The binder, a nanobody, covered a mostly helical surface of a luciferase domain-containing protein from Bacillales, where valine, leucine and methionine side chains lay among charged and polar ones. All structures and outcomes described here were computed, and none was checked by experiment.

The target's sequence: MKQSKRDFLMEQLLLWPGVTVQPHRFGGDEFVLDGKEIGHLHGDHLVDLMLTKPVRDRVVEAGLASPHHIYPDSGWVSVYLKTTEDVKQAIELLRMNYERIEKSRKA

The starting nanobody, numbered sequentially rather than by an antibody scheme: EVQLVESGGGLVQPGRSLTLSCAASGSTFRYPYDGWYRQAPGKQRELVAAILLSRTGYADSVKGRFTISRDNAKNSIYLQMNSLRPEDTALYYCARIDVLYSGPLYWGQGTQVTVSS

Co-folded model of the target and the binder:
Amino acid sequence: MKQSKRDFLMEQLLLWPGVTVQPHRFGGDEFVLDGKEIGHLHGDHLVDLMLTKPVRDRVVEAGLASPHHIYPDSGWVSVYLKTTEDVKQAIELLRMNYERIEKSRKA
Amino acid sequence: EVQLVESGGGLVQPGRSLTLSCAASGSTFRYPYDGWYRQAPGKQRELVAAILLSRTGYADSVKGRFTISRDNAKNSIYLQMNSLRPEDTALYYCARIDVLYSGPLYWGQGTQVTVSS
Repeated sequence: MKQSKRDFLMEQLLLWPGVTVQPHRFGGDEFVLDGKEIGHLHGDHLVDLMLTKPVRDRVVEAGLASPHHIYPDSGWVSVYLKTTEDVKQAIELLRMNYERIEKSRKA
Repeated sequence: EVQLVESGGGLVQPGRSLTLSCAASGSTFRYPYDGWYRQAPGKQRELVAAILLSRTGYADSVKGRFTISRDNAKNSIYLQMNSLRPEDTALYYCARIDVLYSGPLYWGQGTQVTVSS
């Protein structure tokens, strides 16, 4: 049986030390480290995550992720999960945010 | 310190090809964002192509003609430019940042590409 993109993402992120999942305010699954959101998953089709604004602007300008549908001028980006490559991209961006939150805790 | 050095520019006829190279030295980055940018006289610097992890992106004006690639073993970034047009004439810069760093991009000094009959 083929595993859903949601289930695969959940399995991968929950392997990361300290990651928990909770319901997201607008539906879906929110990945959390130490009380801070890493990103969130809407159903089986969309991951949203926050980057710093300069990084978000570069990533969106280059077409590597999409602007957030509600907050298009913010640090939020969207990765639409159409292919296995998109799922890999989403996991890699979520991993970057995980590491950013880990490092910011010492500040 | 990160140093970026472009090479491979020159004068070419329309329809020809060039390969630009960017040699990076100094600190290695964990999550490098690499881009090629260009600036024609009197215009703002614009993004041409970018690579982050396994994904690439291109400006609409160069899609299908230009290809960015990265060789991590050589710490080098490349831009293959095919079917060159006079409007591709510009000073071409490579740029790099670690995605986890929110400061400005590191820039090279640029290499001139001139496409003319």

At the start, the binder's CDR1 reached the target's Arg58, Met96 and Glu99, CDR2 lay against Leu64 and the helix bearing Gln89 and Glu92, and CDR3 stretched from Thr52 across to Arg100.

With I97Y and L100M, both in CDR3, the predicted association improved, and this variant became the working design. Tyr97 lay against the target's Arg58, as the isoleucine had, while Met100 kept the target's Arg100 and exchanged Met96 for Glu99. A flexible methionine may suit those long charged side chains, though this trial did not separate the substitutions.

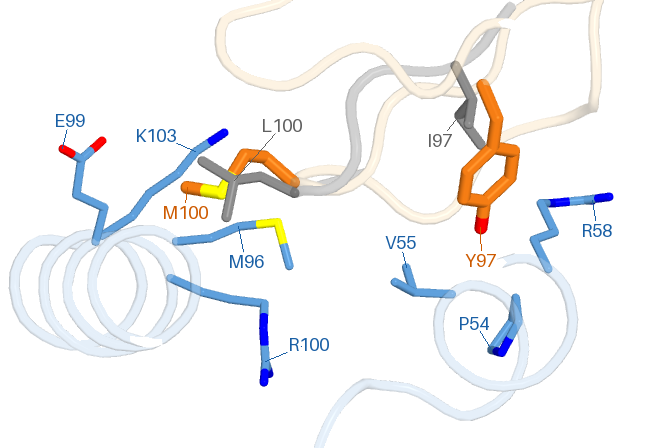
L100M and I97Y, with old side chains gray, new ones orange and target residues, including Arg58, Glu99 and Arg100, blue. These views use one predicted model apiece and draw its polar contacts as dashes; the text goes by what most predictions agree on, which may be fewer bonds.

The substitution Y31A made the modelled hold far looser. Tyr31 had rested on the target's Met96 and Glu99, hydrogen bonding to the latter, and with alanine the binder could not be placed reliably. Losing the ring probably removed an anchor.

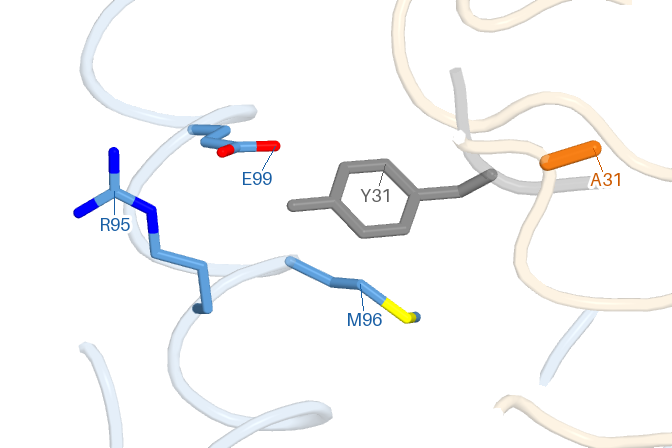
Y31A beside the target's Arg95, Met96 and Glu99.

The model suggested that R55G with V99A enhanced recognition, and both were kept. The binder's Arg55 had touched and hydrogen bonded to the target's Leu64 and Gln89; glycine bonded to Gln89 through its backbone, and neighbouring Ser54 settled against the target's Lys88. Ala99 only grazed the target's Val55 and Met96, where valine had packed. Less bulk may have let the loops seat better.

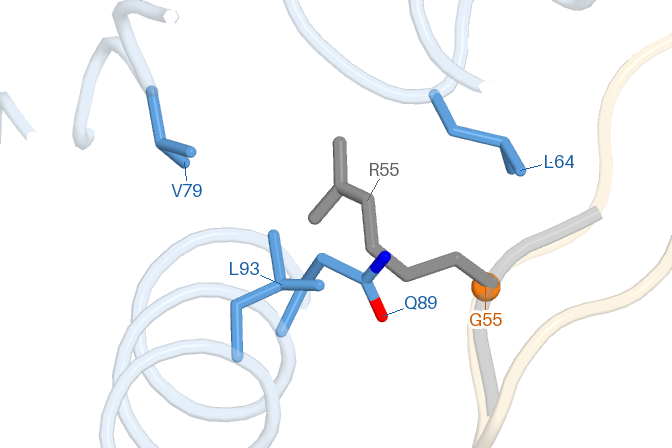
R55G near the target's Leu64 and Gln89.

With Y58L, the computed association seemed to hold, and the working design kept its tyrosine. Either side chain scarcely reached the target's Ala62, so there was probably little to lose.

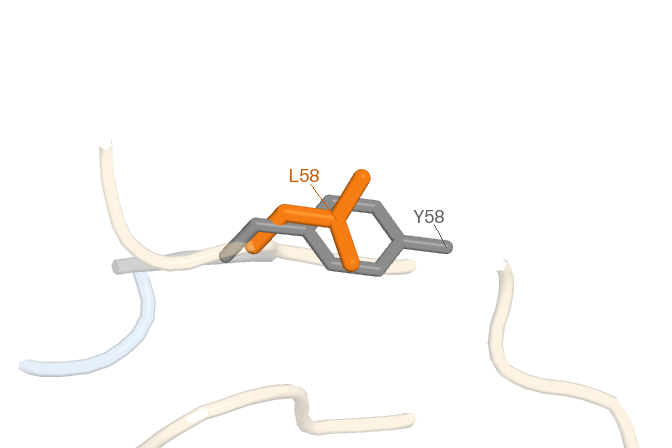
Y58L, with no target residue near enough to be drawn.

Pairing Y33M with A99F loosened the predicted hold greatly. Met33 still lay on the target's Arg58 and Leu64 but lacked the tyrosine's hydrogen bond to the Arg58 backbone. Phe99 reached the target's Val55, Val59, Met96 and Arg100, yet the binder's Gly55 lost its bond to Gln89. The missing bonds, or a ring wedging the surfaces apart, could have outweighed the added packing.

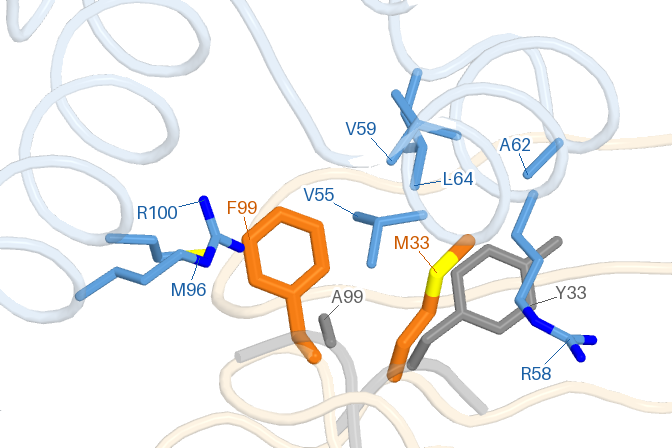
Y33M and A99F among the target's Val55, Arg58, Leu64 and Met96.

In the model, Y31W with Y97D severely hindered recognition. The tyrosines had covered the target's Met96 and Glu99, and Val55 and Arg58, respectively, and no dependable binding mode emerged without them. Tryptophan may have been too large, or aspartate costly to bury even beside an arginine.

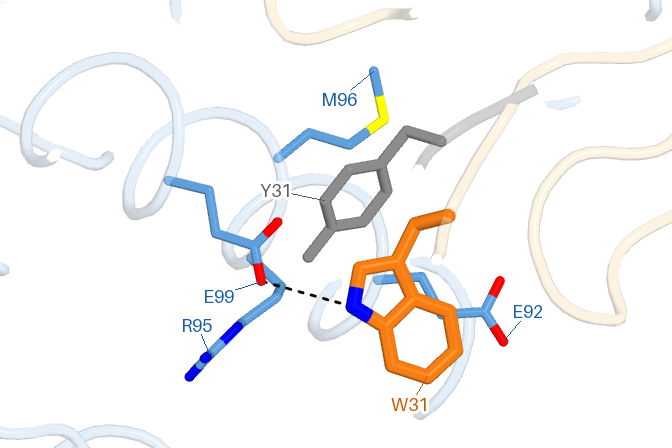
Y31W beside the target's Arg95, Met96 and Glu99.

With T56M and G57F, the predicted association deteriorated sharply. The original CDR2 residues had only brushed the target around Ala62 and Leu64, and the variant's placement was uncertain. There may have been no room for larger side chains, or the loop may have needed glycine's flexibility.

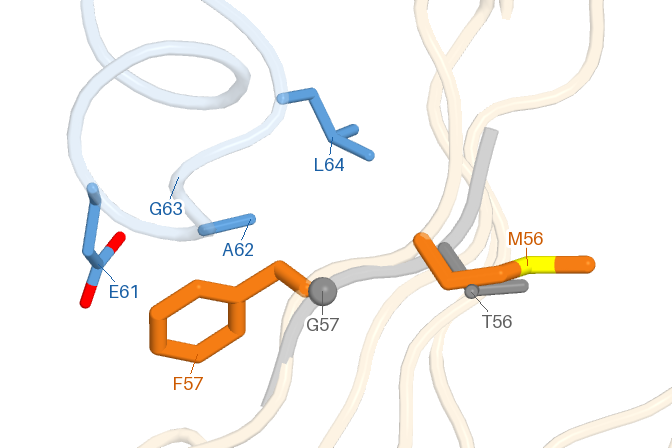
T56M and G57F laid onto the earlier design's pose, near the target's Ala62 and Leu64.

The substitution S54Y gave a looser computed hold. Ser54 had hydrogen bonded to the target's Glu92 through both backbone and hydroxyl. Tyrosine leaned on the target's Lys88 and Glu92 and made a backbone bond to Gln89, apparently a poor exchange for the serine's close grip on the carboxylate.

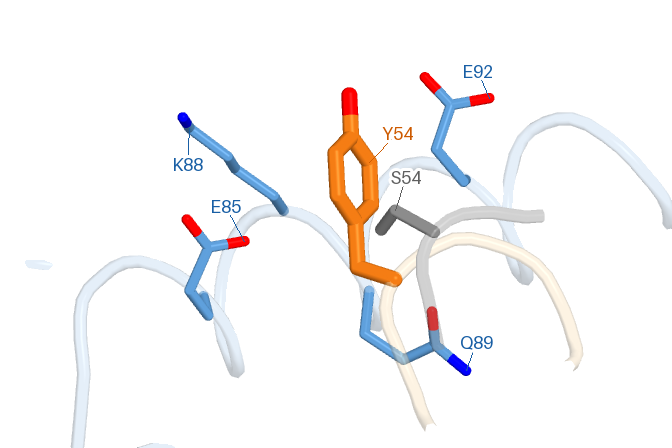
S54Y by the target's Lys88, Gln89 and Glu92.

The model suggested that L53V with T56V left recognition about the same, and neither was adopted. Val53 kept the target's Glu92 but fell short of Leu93, while Val56 remained as marginal to the target's Leu64 as threonine had been. The contact with Leu93 thus seemed dispensable here.

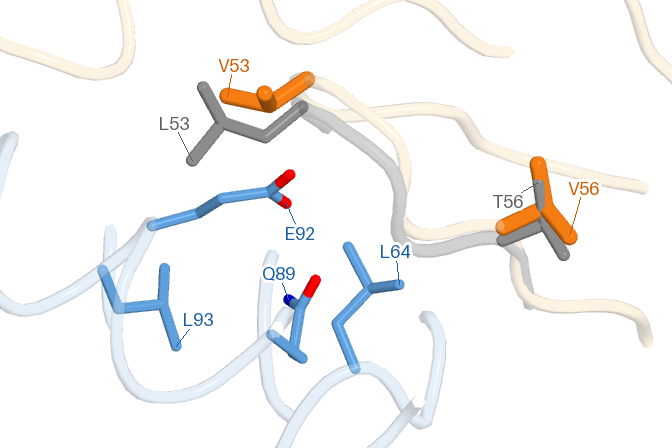
L53V and T56V near the target's Leu64, Glu92 and Leu93.

With L52I, the modelled association weakened. Leu52 had lightly touched the target's Val59, Leu64, Gln89 and Leu93; isoleucine lost Val59 and Leu93, and the binder's Tyr33 came off Leu64. Branching nearer the backbone may have disturbed the local fit, although such faint contacts explain little.

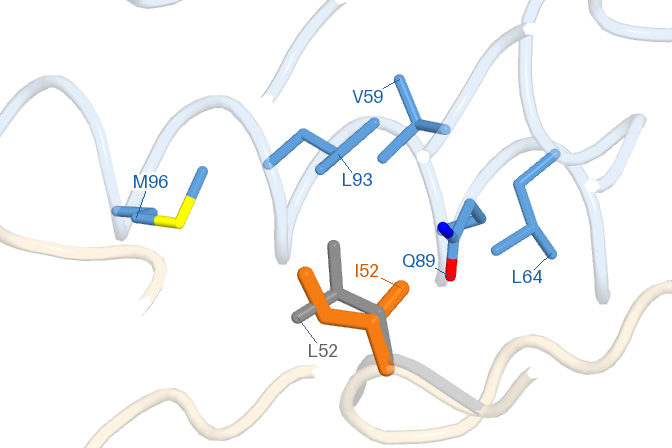
L52I among the target's Val59, Leu64, Gln89 and Leu93.

R30S made the predicted hold neither tighter nor looser, and was not kept. Arg30 had formed a salt bridge with the target's Glu99 but also sat near its positively charged Arg95. Serine, just skimming the target's Lys103, gave up attraction and repulsion together, and the two perhaps cancelled.

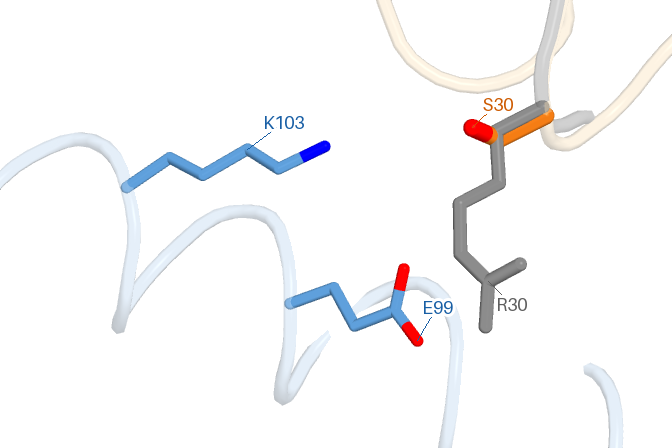
R30S near the target's Glu99 and Lys103.

The model indicated that Y97I, restoring the starting residue, enhanced recognition, and it entered the working design. Ile97 kept the target's Val55 and released Arg58, while the binder's Ala99, Tyr101 and Ser102 closed onto the target's Met96, Arg100 and Thr52, respectively. The smaller side chain seemed to let CDR3 lie closer. In hindsight, L100M was the likelier source of the first trial's gain.

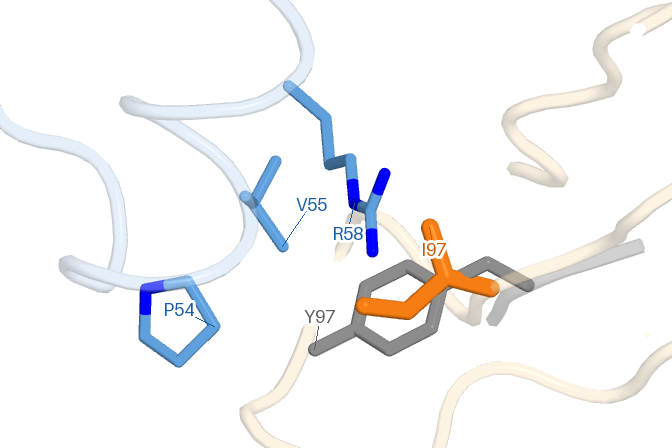
Y97I beside the target's Pro54, Val55 and Arg58.

With S54D, the computed association deteriorated badly, and no trustworthy complex was obtained. Where serine had donated a hydrogen bond to the target's Glu92, aspartate would have set one carboxylate against another, a likely source of repulsion.

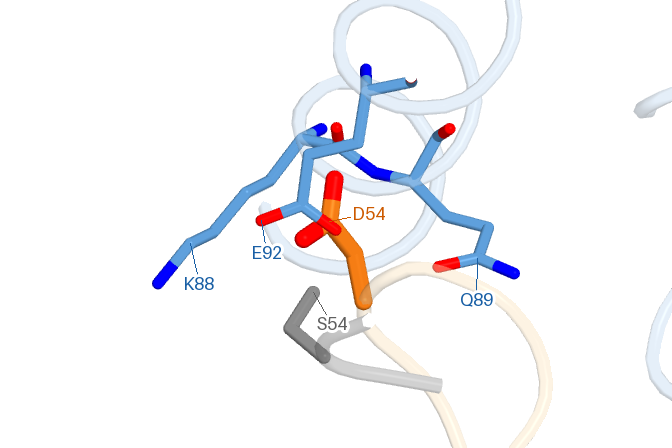
S54D laid onto the earlier design's pose, by the target's Lys88, Gln89 and Glu92.

Combining Y58V with A99V left the modelled hold far looser. Val58, like the tyrosine, hardly met the target's Ala62. Val99 added contact with the target's Val55, but the binder's Tyr33, Tyr101 and Ser102 lost their packing on Leu64, Arg100 and Thr52. Since binder position 58 had tolerated leucine, bulk at 99 was the stronger suspect, though it was not tested alone.

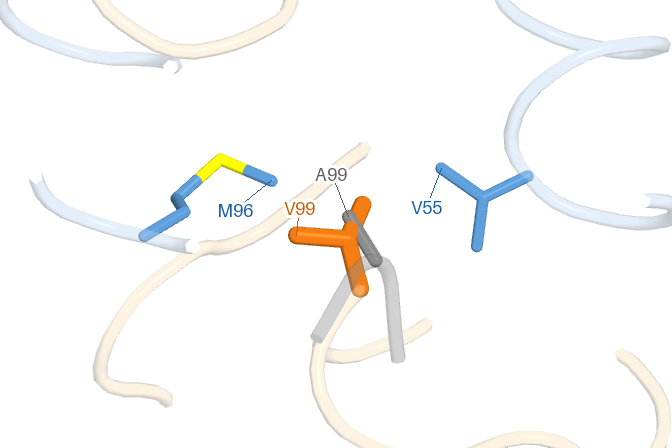
A99V beside the target's Val55 and Met96.

The model suggested that Y31F with Y101N had little effect on recognition, and the working design stood. Phe31 lost the hydrogen bond to the target's Glu99 but lay against Arg95, Met96 and Glu99, while Asn101 largely let go of the target's Arg100. Set beside the alanine result, this implied that the ring at 31 mattered more than its hydroxyl.

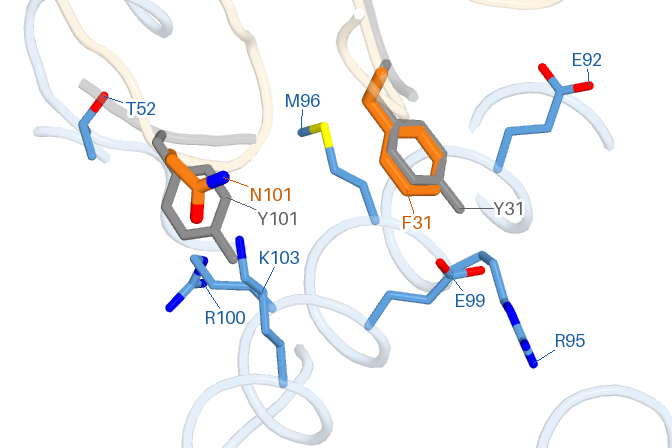
Y31F and Y101N near the target's Arg95, Met96, Glu99 and Arg100.

With S54W and S102Q, the predicted association fell away steeply. Trp54 rested on the target's Lys88 and Glu92 without the serine's hydrogen bonds, and Gln102 only skirted the target's Thr52 and Pro54, whereas Ser102 had fitted against Thr52. The loss at 54 echoed the tyrosine variant, though either substitution could have contributed.

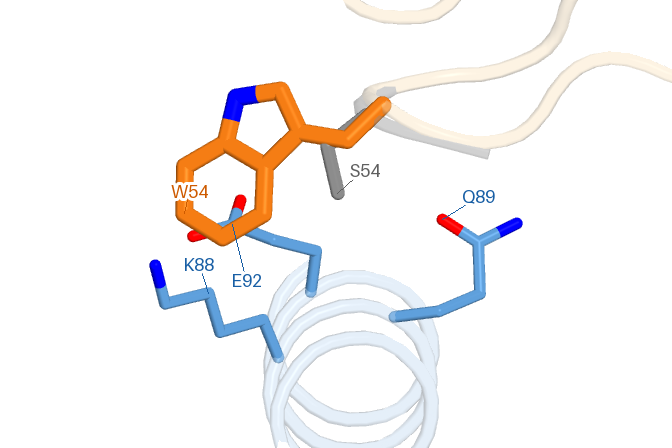
S54W by the target's Lys88, Gln89 and Glu92.

The best design was the one reached with Y97I. It differed from the start by R55G, V99A and L100M, and was predicted to bind far better, with a confidently modelled interface.

Its sequence: EVQLVESGGGLVQPGRSLTLSCAASGSTFRYPYDGWYRQAPGKQRELVAAILLSGTGYADSVKGRFTISRDNAKNSIYLQMNSLRPEDTALYYCARIDAMYSGPLYWGQGTQVTVSS

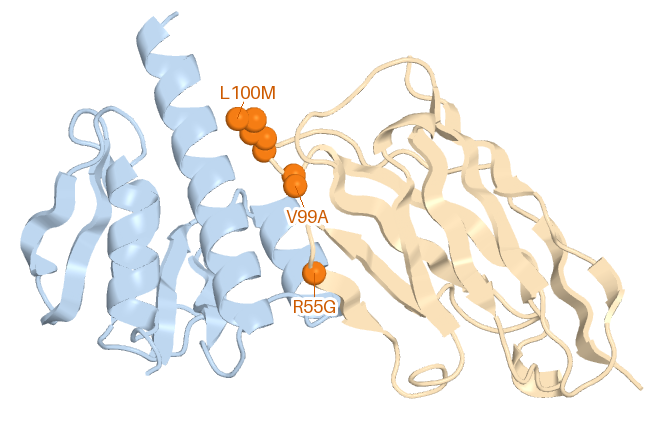
The final complex, with the target pale blue, the binder pale orange and side chains that differ from the start as orange spheres.

Against this target, the predictions favored a tyrosine or phenylalanine at binder position 31, over the target's Met96 and Glu99, and a serine at 54, hydrogen bonded to the target's Glu92. Around these they favored Tyr33 on the target's Arg58 and Leu64, leucine at 52, and a compact combination of Gly55, Ile97 and Ala99, with Met100 extending along the target's helix from Met96 to Lys103. Binder positions 30, 53, 58 and 101 tolerated at least one alternative. The predictions argued against removing the ring at 31, using isoleucine at 52, or placing an acid or an aromatic at 54 and, less certainly because those substitutions came paired, against adding bulk at 57 or 99.